Biochemist: The target is a putative lipoprotein from Ruminococcus: MRRRSAAVMSVITAVMMAGCGLRSLTPATQADFGKVLEDGGYGSLEDGYTTDSEDGSTAIVPTKNGWVAGFYVCADSEVAETEFYNECNAAELEDFEDGRNYTIAEKTIGESHFYYIVVDNTCLFMEGSTENEEEMKQFAKELGYDAQ

The starting binder is a nanobody, numbered sequentially along its chain: QVQLVESGGGLVQPGGSLRLSCAASGSDISLYNIGWYRQAPGKQRELVAHITSSGTTNYADSVKGRFTISRDNAKNTVYLQMNSLKPEDTAVYYCNELIIFLGYPVPKGKPRGDSWGQGTQVTVSS

Computed backbone of the complex, before any changes:
């Protein structure tokens, strides 16, 4: 995996490197996100807010153990990357790791843990306490959004 | 961690008014986003109003123009002024910390757990 600081990255200049040797992930749907939540016992879409339109979809779900998961399906990858970097900037996440079709920022700040990842036209945003970190990583793995 | 206690509920006739208080201890309430929620019998808990740490307010459509959320930092308290009360406003009212996550107000802590206080009952009946 390759790392870069937020100071080197902008939305316009994000990741110019060819994807040789880099990993690809498969983008999920809002339905996939909801199924993983339920199958894993993390929560359900009914506990949160959802929208689903021709322009994209959003799901925001507070989980049973108190961390929150957001899943965004955007019109295209440029929109998804814009949302990803905007949210990273707002959360002060500065270190990024790239794959062929994804970028991840994962960090603990104080007592909060953040796991933000964009895969093609989708974003997964997770925030919780440091006690939630392992569960959040397990959820990401079950959705296929683990960047390891 | 901020601790929040609800008070000010009661029995009131339709068209009446009540002011609910959400008193904070353990920390300065101005550091937090605070929401007022209500739960009527047999219904899910719903957010009726919130105020951000920066002072921005938002309201559910069902209470717009009738309810006002405010914060008094000197008293470490968030208020919900409820005017023009209707029978459908009958519920247990709770306050809780929330986060703004991807632009959405999400209650902090477990959605169905010990993170909610006792609440304060509001009954609107003739």
């Amino acid at each position: 995996m390759r790392r870069r600081s937020a100071a080197v990255m902008s939305v316009i200049t994000a990741v110019m490197m060819a994807g040789c040797g880099l990993r690809s992930l498969t983008p999920a749907t809002q339905a996939d996100f909801g199924k993983v939540l339920e199958d894993g016992g993390y929560g359900s879409l009914e506990d949160g807010y959802t929208t689903d339109s021709e322009d994209g979809s959003t799901a925001i779900v507070p989980t049973k153990n108190g961390w929150v998961a957001g899943f965004y399906v955007c019109a295209d990858s440029e929109v998804a990357e814009t949302e990803f970097y905007n949210e990273c900037n707002a959360a002060e996440l500065e270190d990024f790791e790239d794959g062929r079709n994804y970028t991840i920022a994962e960090k603990t700040i104080g007592e909060s843990h953040f796991y933000y990842i964009v895969v093609d036209n989708t974003c997964l945003f997770m925030e919780g306490s440091t006690e939630n970190e392992e569960e959040m990583k397990q959820f990401a793995k079950e959705l296929g959004y683990d960047a390891q | 961690q901020v601790q929040l206690v609800e008070s000010g509920g009661g029995l009131v006739q339709p068209g009446g008014s009540l002011r609910l208080s959400c008193a904070a201890s353990g920390s300065d309430i101005s550091l937090y986003n605070i929401g007022w929620y209500r739960q009527a019998p047999g219904k899910q808990r719903e957010l009726v109003a919130h105020i951000t740490s920066s002072g921005t307010t938002n309201y559910a459509d069902s209470v717009k123009g009738r309810f006002t959320i405010s914060r008094d930092n000197a008293k470490n308290t968030v208020y919900l002024q409820m005017n023009s009360l209707k029978p459908e406003d009958t519920a247990v009212y709770y306050c809780n910390e929330l986060i703004i996550f991807l632009g959405y107000p999400v209650p902090k802590g477990k959605p169905r757990g010990d993170s909610w206080g006792q609440g304060t009952q509001v009954t609107v009946s003739s």

Where do they meet?

Structural biologist: The binder's CDR3 loop lies across target strands bearing Y49, I60, P62, V68 and F125, a largely hydrophobic surface bordered by D47, K64, E87 and E127. Every structure and binding outcome here is computed, and none is measured.

Biochemist: Binder F101 rests on target I60, V68, A69, G70, F125 and E127. Does F101Q gain or lose predicted affinity?

Structural biologist: It loses a great deal, and no reliable pose emerges. A polar amide is probably a poor substitute for a flat ring on this greasy patch.

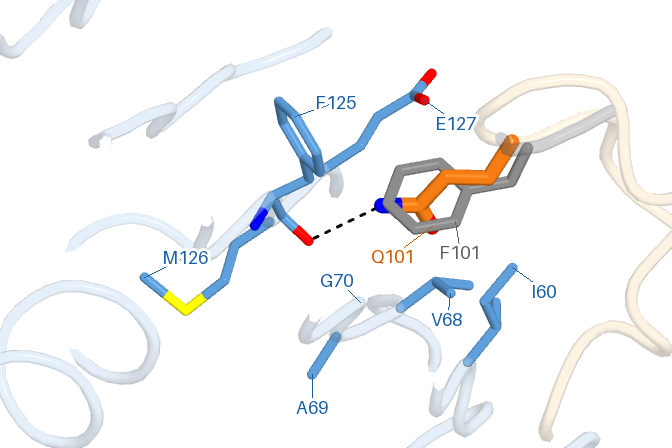
F101Q near target I60, V68, F125 and E127, with the old side chain gray, the new one orange and target residues blue. The close-ups each come from a single predicted structure, whose polar contacts are dashed; only those that persist from model to model count as bonds in the text.

Biochemist: Binder L102 contacts target I60, E87 and F125. True or false: L102V is predicted to favor binding.

Structural biologist: False; it should strongly disfavor it. The binder cannot be placed with confidence. Valine is shorter and branches nearer the backbone, so it may fit less snugly.

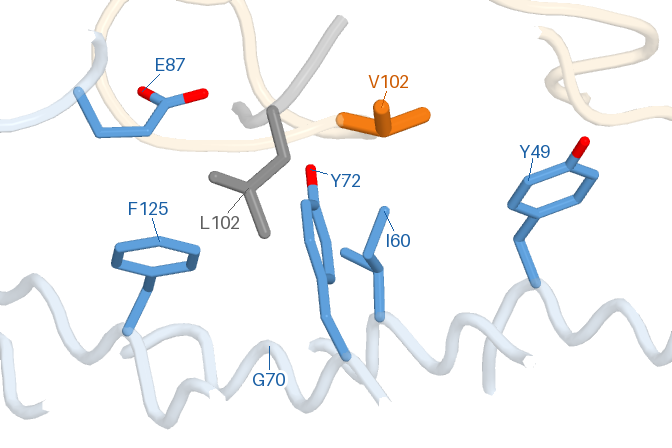
L102V with target I60, Y72, E87 and F125.

Biochemist: Imagine L102A/R112K, changing that leucine along with the arginine that forms a salt bridge to target D47. How would affinity compare?

Structural biologist: Far lower in the prediction, with no dependable pose. Alanine removes most of the leucine's packing surface, while lysine keeps the charge but alters its geometry. Their effects cannot be separated.

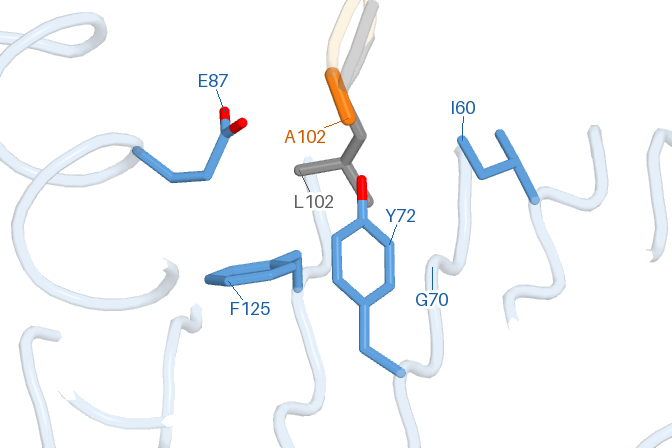
L102A with target I60, E87 and F125.

Biochemist: Binder P105 grazes target Y49. Is the binder improved by P105Y?

Structural biologist: It appears not; predicted binding worsens and the pose becomes uncertain. So light a contact explains little, but proline's constrained backbone may help shape the loop.

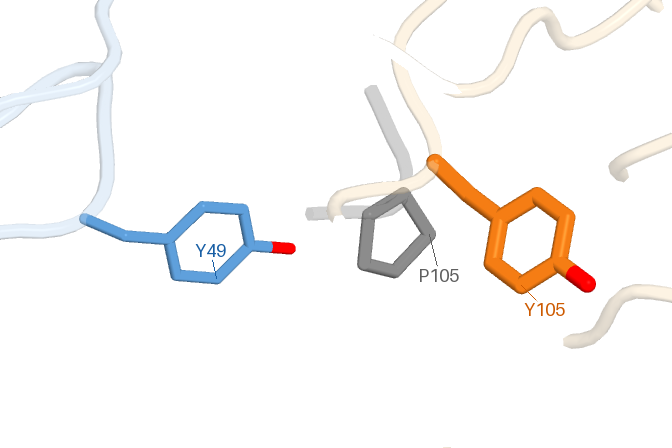
P105Y beside target Y49.

Biochemist: Binder K108 has no persistent contact, and K110 lies against target N65. Does K108L/K110A gain or lose affinity?

Structural biologist: It gains predicted affinity and becomes the best design so far, so both mutations stay. L108 brushes target G66, and A110 meets D47 and K64. Binder I99 now reaches V68, P107 reaches P62, and P111 trades T63 and K64 for D47. Shedding two positive charges near target K64 may help the loop settle, though neither mutation can be credited alone.

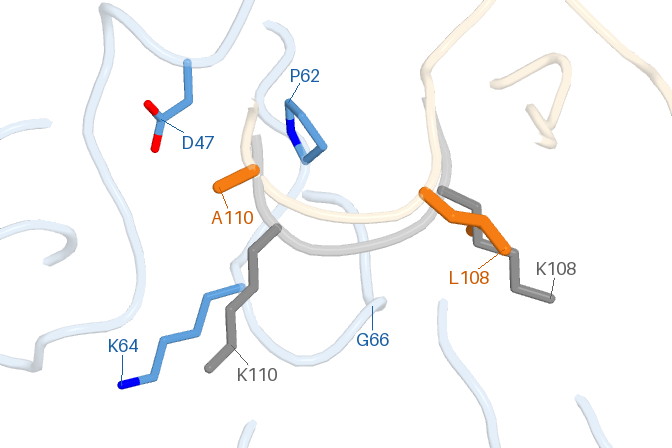
K108L/K110A with target D47, P62, K64 and G66, the old binder laid onto the new pose.

Biochemist: Binder G109 just skims target P62 and T63. True or false: G109W would favor binding over the best design so far.

Structural biologist: False; it is predicted to disfavor it. The tryptophan lies on P62 and G66, but binder I99, P107 and A110 lose their contacts with V68, P62 and D47, respectively. The loop may need glycine's small size or flexibility.

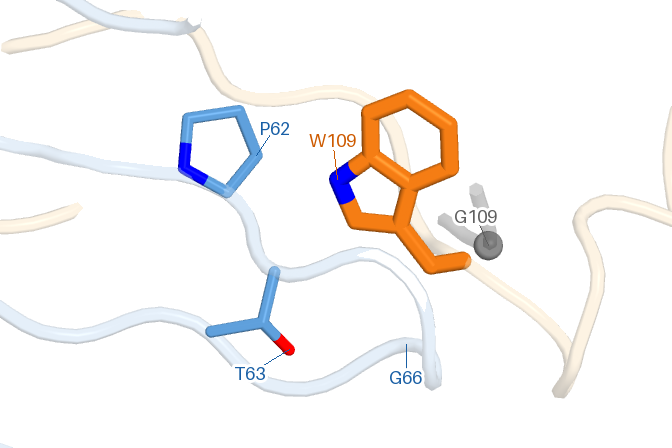
G109W with target P62, T63 and G66, the old binder laid onto the new pose.

Biochemist: Binder V106 sits against target I60, P62 and V68. Suppose the only difference is V106I. How does affinity compare?

Structural biologist: It is computed to be much lower. Isoleucine keeps those partners and adds Y49, but binder P107 leaves P62 and A110 leaves D47. Even one extra carbon may nudge the neighboring loop out of place.

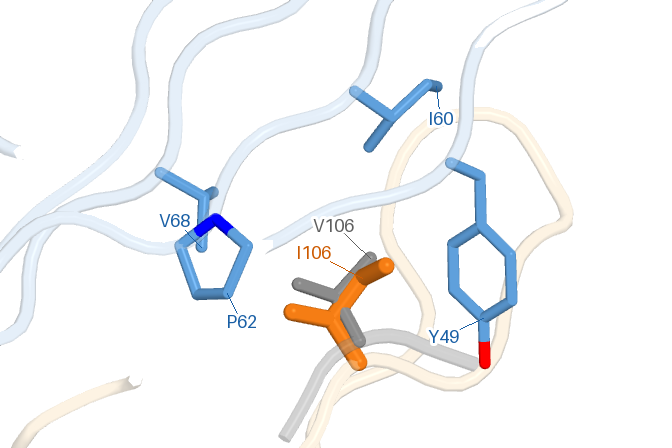
V106I among target Y49, I60, P62 and V68.

Biochemist: Binder L102 now touches target Y72 as well as I60, E87 and F125. Is L102W an improvement?

Structural biologist: Apparently not; predicted binding worsens sharply. Tryptophan spreads onto V68, A69 and G70 and hydrogen-bonds to Y116, but the pose shifts. Binder Y104 and P105 gain contacts, while F101 loses I60 and A69 and I99 loses V68. The large ring seems to intrude on F101's space.

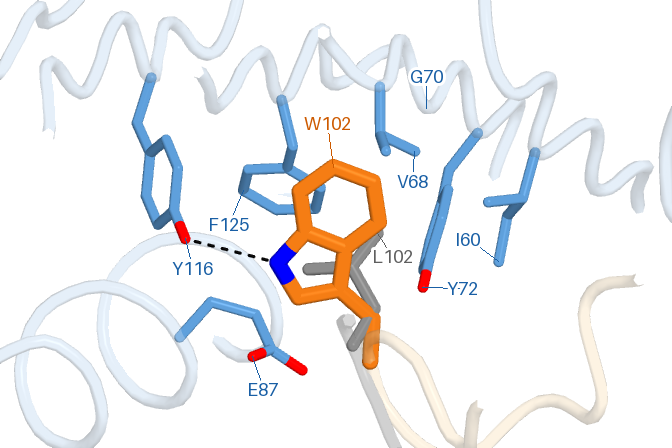
L102W with target I60, V68, G70, E87, Y116 and F125.

Biochemist: Binder I99 leans on target V68. Tell me whether I99R gains or loses affinity.

Structural biologist: It loses heavily in the prediction. Arginine forms a salt bridge with target E127, but the binder shifts, pulling P107 off P62 and A110 off D47. The charge pair probably cannot repay the disrupted packing.

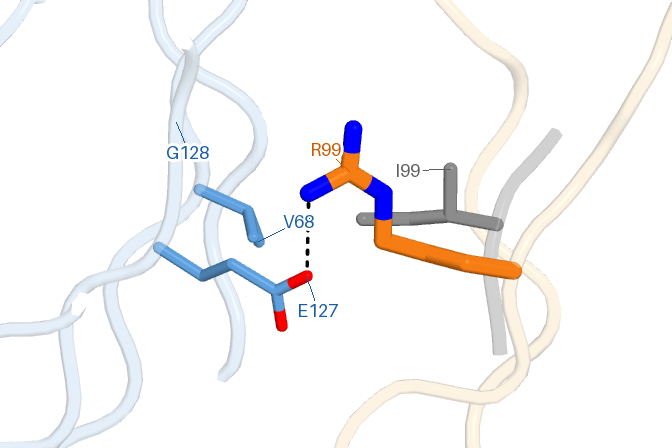
I99R with target V68 and E127.

Biochemist: Back to the leucine against target I60, Y72, E87 and F125. True or false: L102M would favor binding.

Structural biologist: False; the predicted penalty is large. Methionine exchanges Y72 for Y116, and again binder P107 and A110 lose P62 and D47. Since smaller, larger and more flexible replacements all fare badly, leucine's particular shape seems to matter.

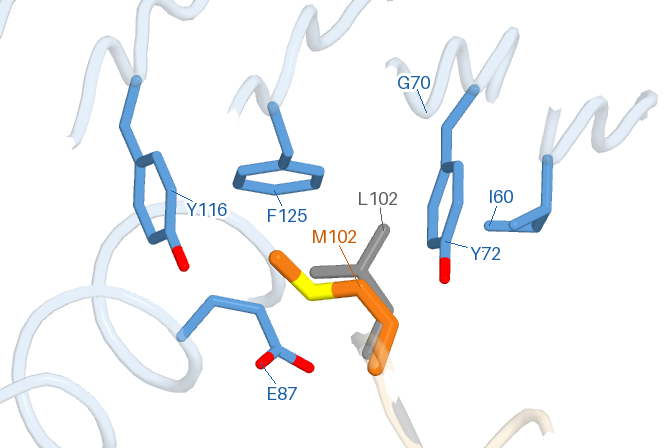
L102M with target I60, Y72, E87, Y116 and F125.

Biochemist: Binder L108 only brushes target G66. How would a version with L108V compare?

Structural biologist: Its expected affinity is lower. Valine makes no lasting contact, and although binder Y104 gains T58, I99 loses V68 and A110 loses D47. Branching next to the backbone may suit this stretch of loop poorly.

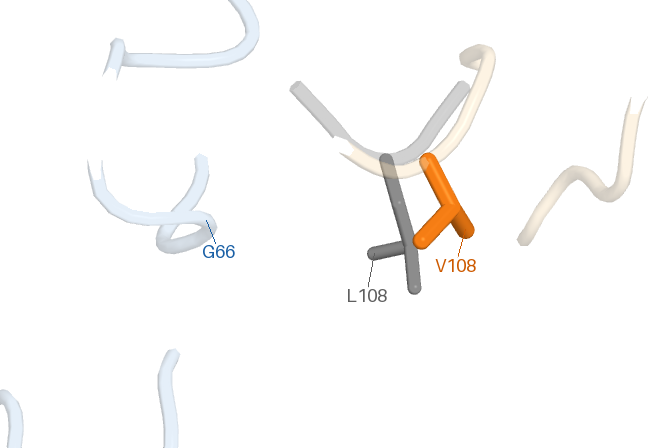
L108V near target G66.

Biochemist: Binder G113 has no stable contact with the target. Does G113S improve the design?

Structural biologist: It appears so; predicted binding strengthens, and this becomes the best design so far. Serine rests against target K64. It may also restrict the backbone's freedom, lowering the cost of ordering the loop.

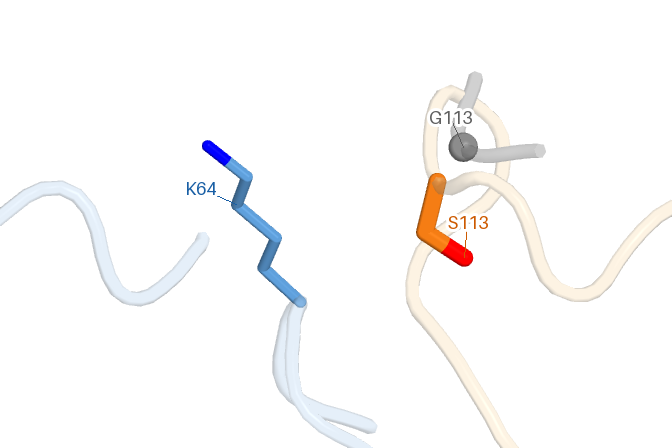
G113S beside target K64.

Biochemist: Binder P107 rests on target P62. Does P107V gain or lose affinity?

Structural biologist: It gains, by prediction, and joins the best design so far. Valine only grazes P62, but binder L108 settles onto G66 and V68, and Y104 onto T58. Meanwhile I99 leaves V68, S113 leaves K64, and A110 loses a backbone hydrogen bond to T63. Removing proline's constraint perhaps lets the neighbors seat better.

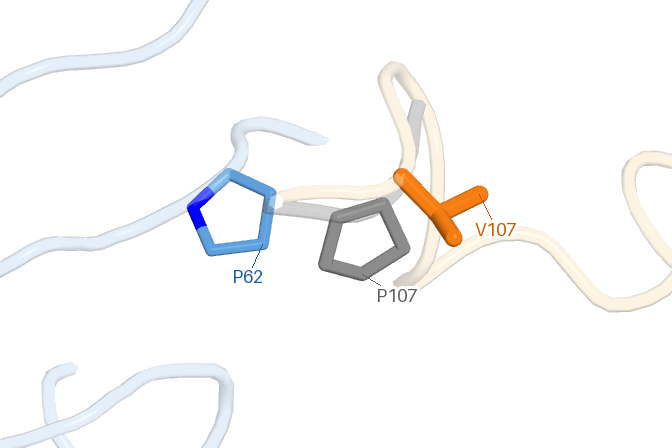
P107V beside target P62.

Biochemist: Binder F101 now covers target M126 along with its original partners, and R112 lies against K64. True or false: F101Y/R112I would favor binding.

Structural biologist: False; predicted binding is much weaker. Tyrosine retains only I60, V68 and E127, and I112 scarcely reaches K64. Contacts appear elsewhere, including binder Q44 with target E46, but V106 and L108 both lose V68. The hydroxyl may be hard to accommodate, though R112I could share the blame.

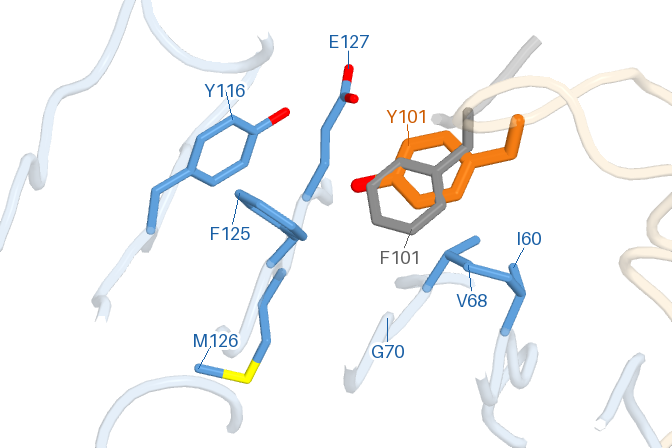
F101Y with target I60, V68, G70, F125, M126 and E127.

Biochemist: Imagine F101L/V107I, replacing the ring on that same patch and the valine grazing target P62. How would affinity compare?

Structural biologist: Far lower, as modelled, and no convincing pose forms. Leucine is hydrophobic but lacks the ring's broad face, a plausible cause that cannot be disentangled from V107I.

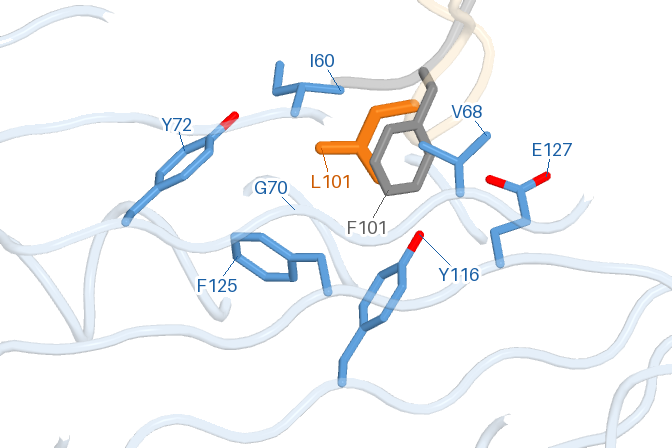
F101L with target I60, V68, G70, F125 and E127.

Biochemist: Binder L108 lies on target G66 and V68, while G109 skims T63, K64 and G66. Is the binder improved by L108I/G109A?

Structural biologist: It appears not; computed binding worsens. Isoleucine keeps both partners, but alanine holds none. Binder F101 loses G70, V106 loses V68, and A110 loses P62. Either branching near the backbone or losing glycine could distort the loop, consistent with the single mutations at these positions.

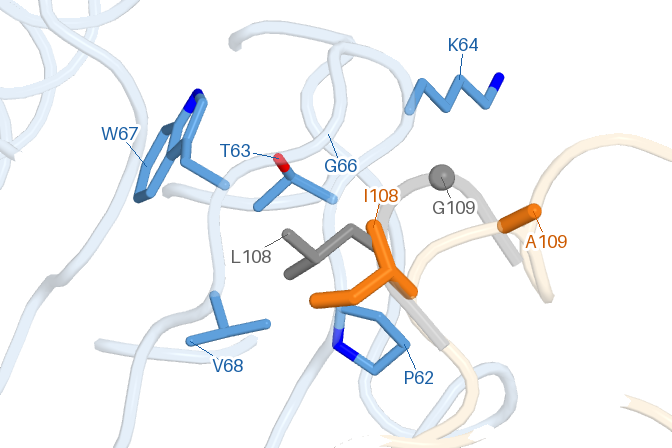
L108I/G109A with target T63, K64, G66 and V68.

Biochemist: With binder L102 on target I60, Y72, E87 and F125, and R112 on K64, does L102Y/R112Y gain or lose affinity?

Structural biologist: It is predicted to lose substantially, with no trustworthy pose. Tyrosine may not fit leucine's space, although the effect of R112Y alone is unknown.

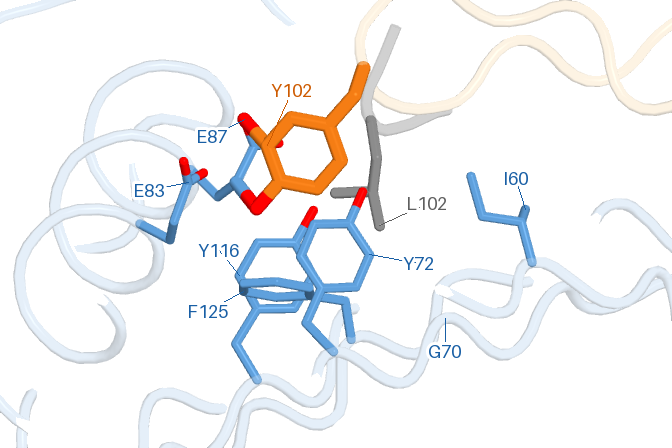
L102Y with target I60, Y72, E87 and F125.

Biochemist: Binder F101 still spans target I60, V68, A69, G70, F125, M126 and E127. True or false: F101I would favor binding.

Structural biologist: False; it is expected to disfavor binding strongly, and the placement is unresolved. Hydrophobicity alone seems insufficient here. A flat ring probably covers the small A69 and G70 better than a branched chain can.

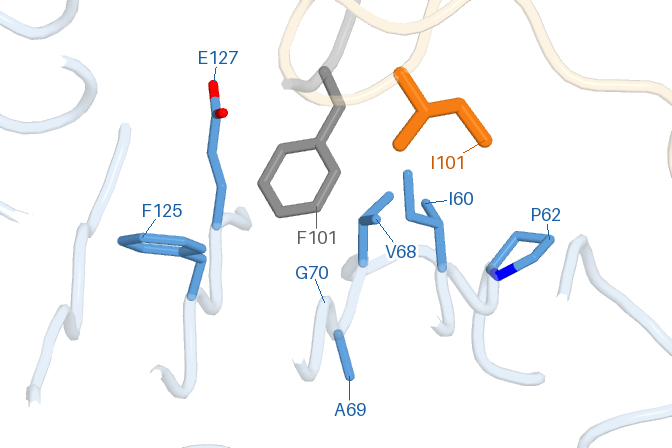
F101I with target I60, V68, A69, G70, F125 and E127.

Biochemist: Which design is best overall?

Structural biologist: The one carrying P107V/K108L/K110A/G113S. It has a confidently modelled interface and far better predicted binding than the start. Its sequence is: QVQLVESGGGLVQPGGSLRLSCAASGSDISLYNIGWYRQAPGKQRELVAHITSSGTTNYADSVKGRFTISRDNAKNTVYLQMNSLKPEDTAVYYCNELIIFLGYPVVLGAPRSDSWGQGTQVTVSS

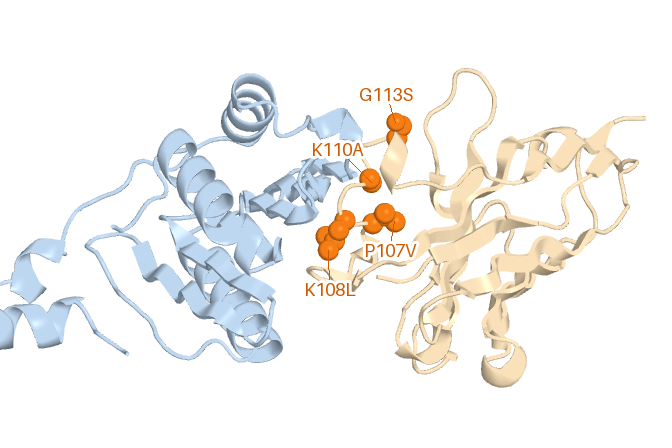
The whole final complex, target pale blue and binder pale orange, with side chains that differ from the start as orange spheres.

Biochemist: So what does this target want from a binder?

Structural biologist: The predictions favor closely fitted hydrophobic side chains across its strands. At the center are binder F101, an unsubstituted ring over target I60, V68, G70 and F125, and L102, fitted among I60, Y72, E87 and F125. Binder Y104 covers T58 and I60, a compact V106 sits on P62 and V68, and L108 extends the packing to G66.

Around these, they favor proline at binder 105, whose backbone hydrogen-bonds to target Y49, valine at 107, glycine at 109 and serine at 113. Alanine at 110 is favored together with leucine at 108, in place of the lysines. Binder P111 and R112 line the edge near target K64, and framework Q44 hydrogen-bonds to the backbone of target E46.

They argue against replacing F101 or L102, even conservatively, adding bulk at 106 or 109, and putting valine at 108. They also warn against buying a salt bridge or hydrogen bond at the cost of shifting the loop, as with I99R and L102W.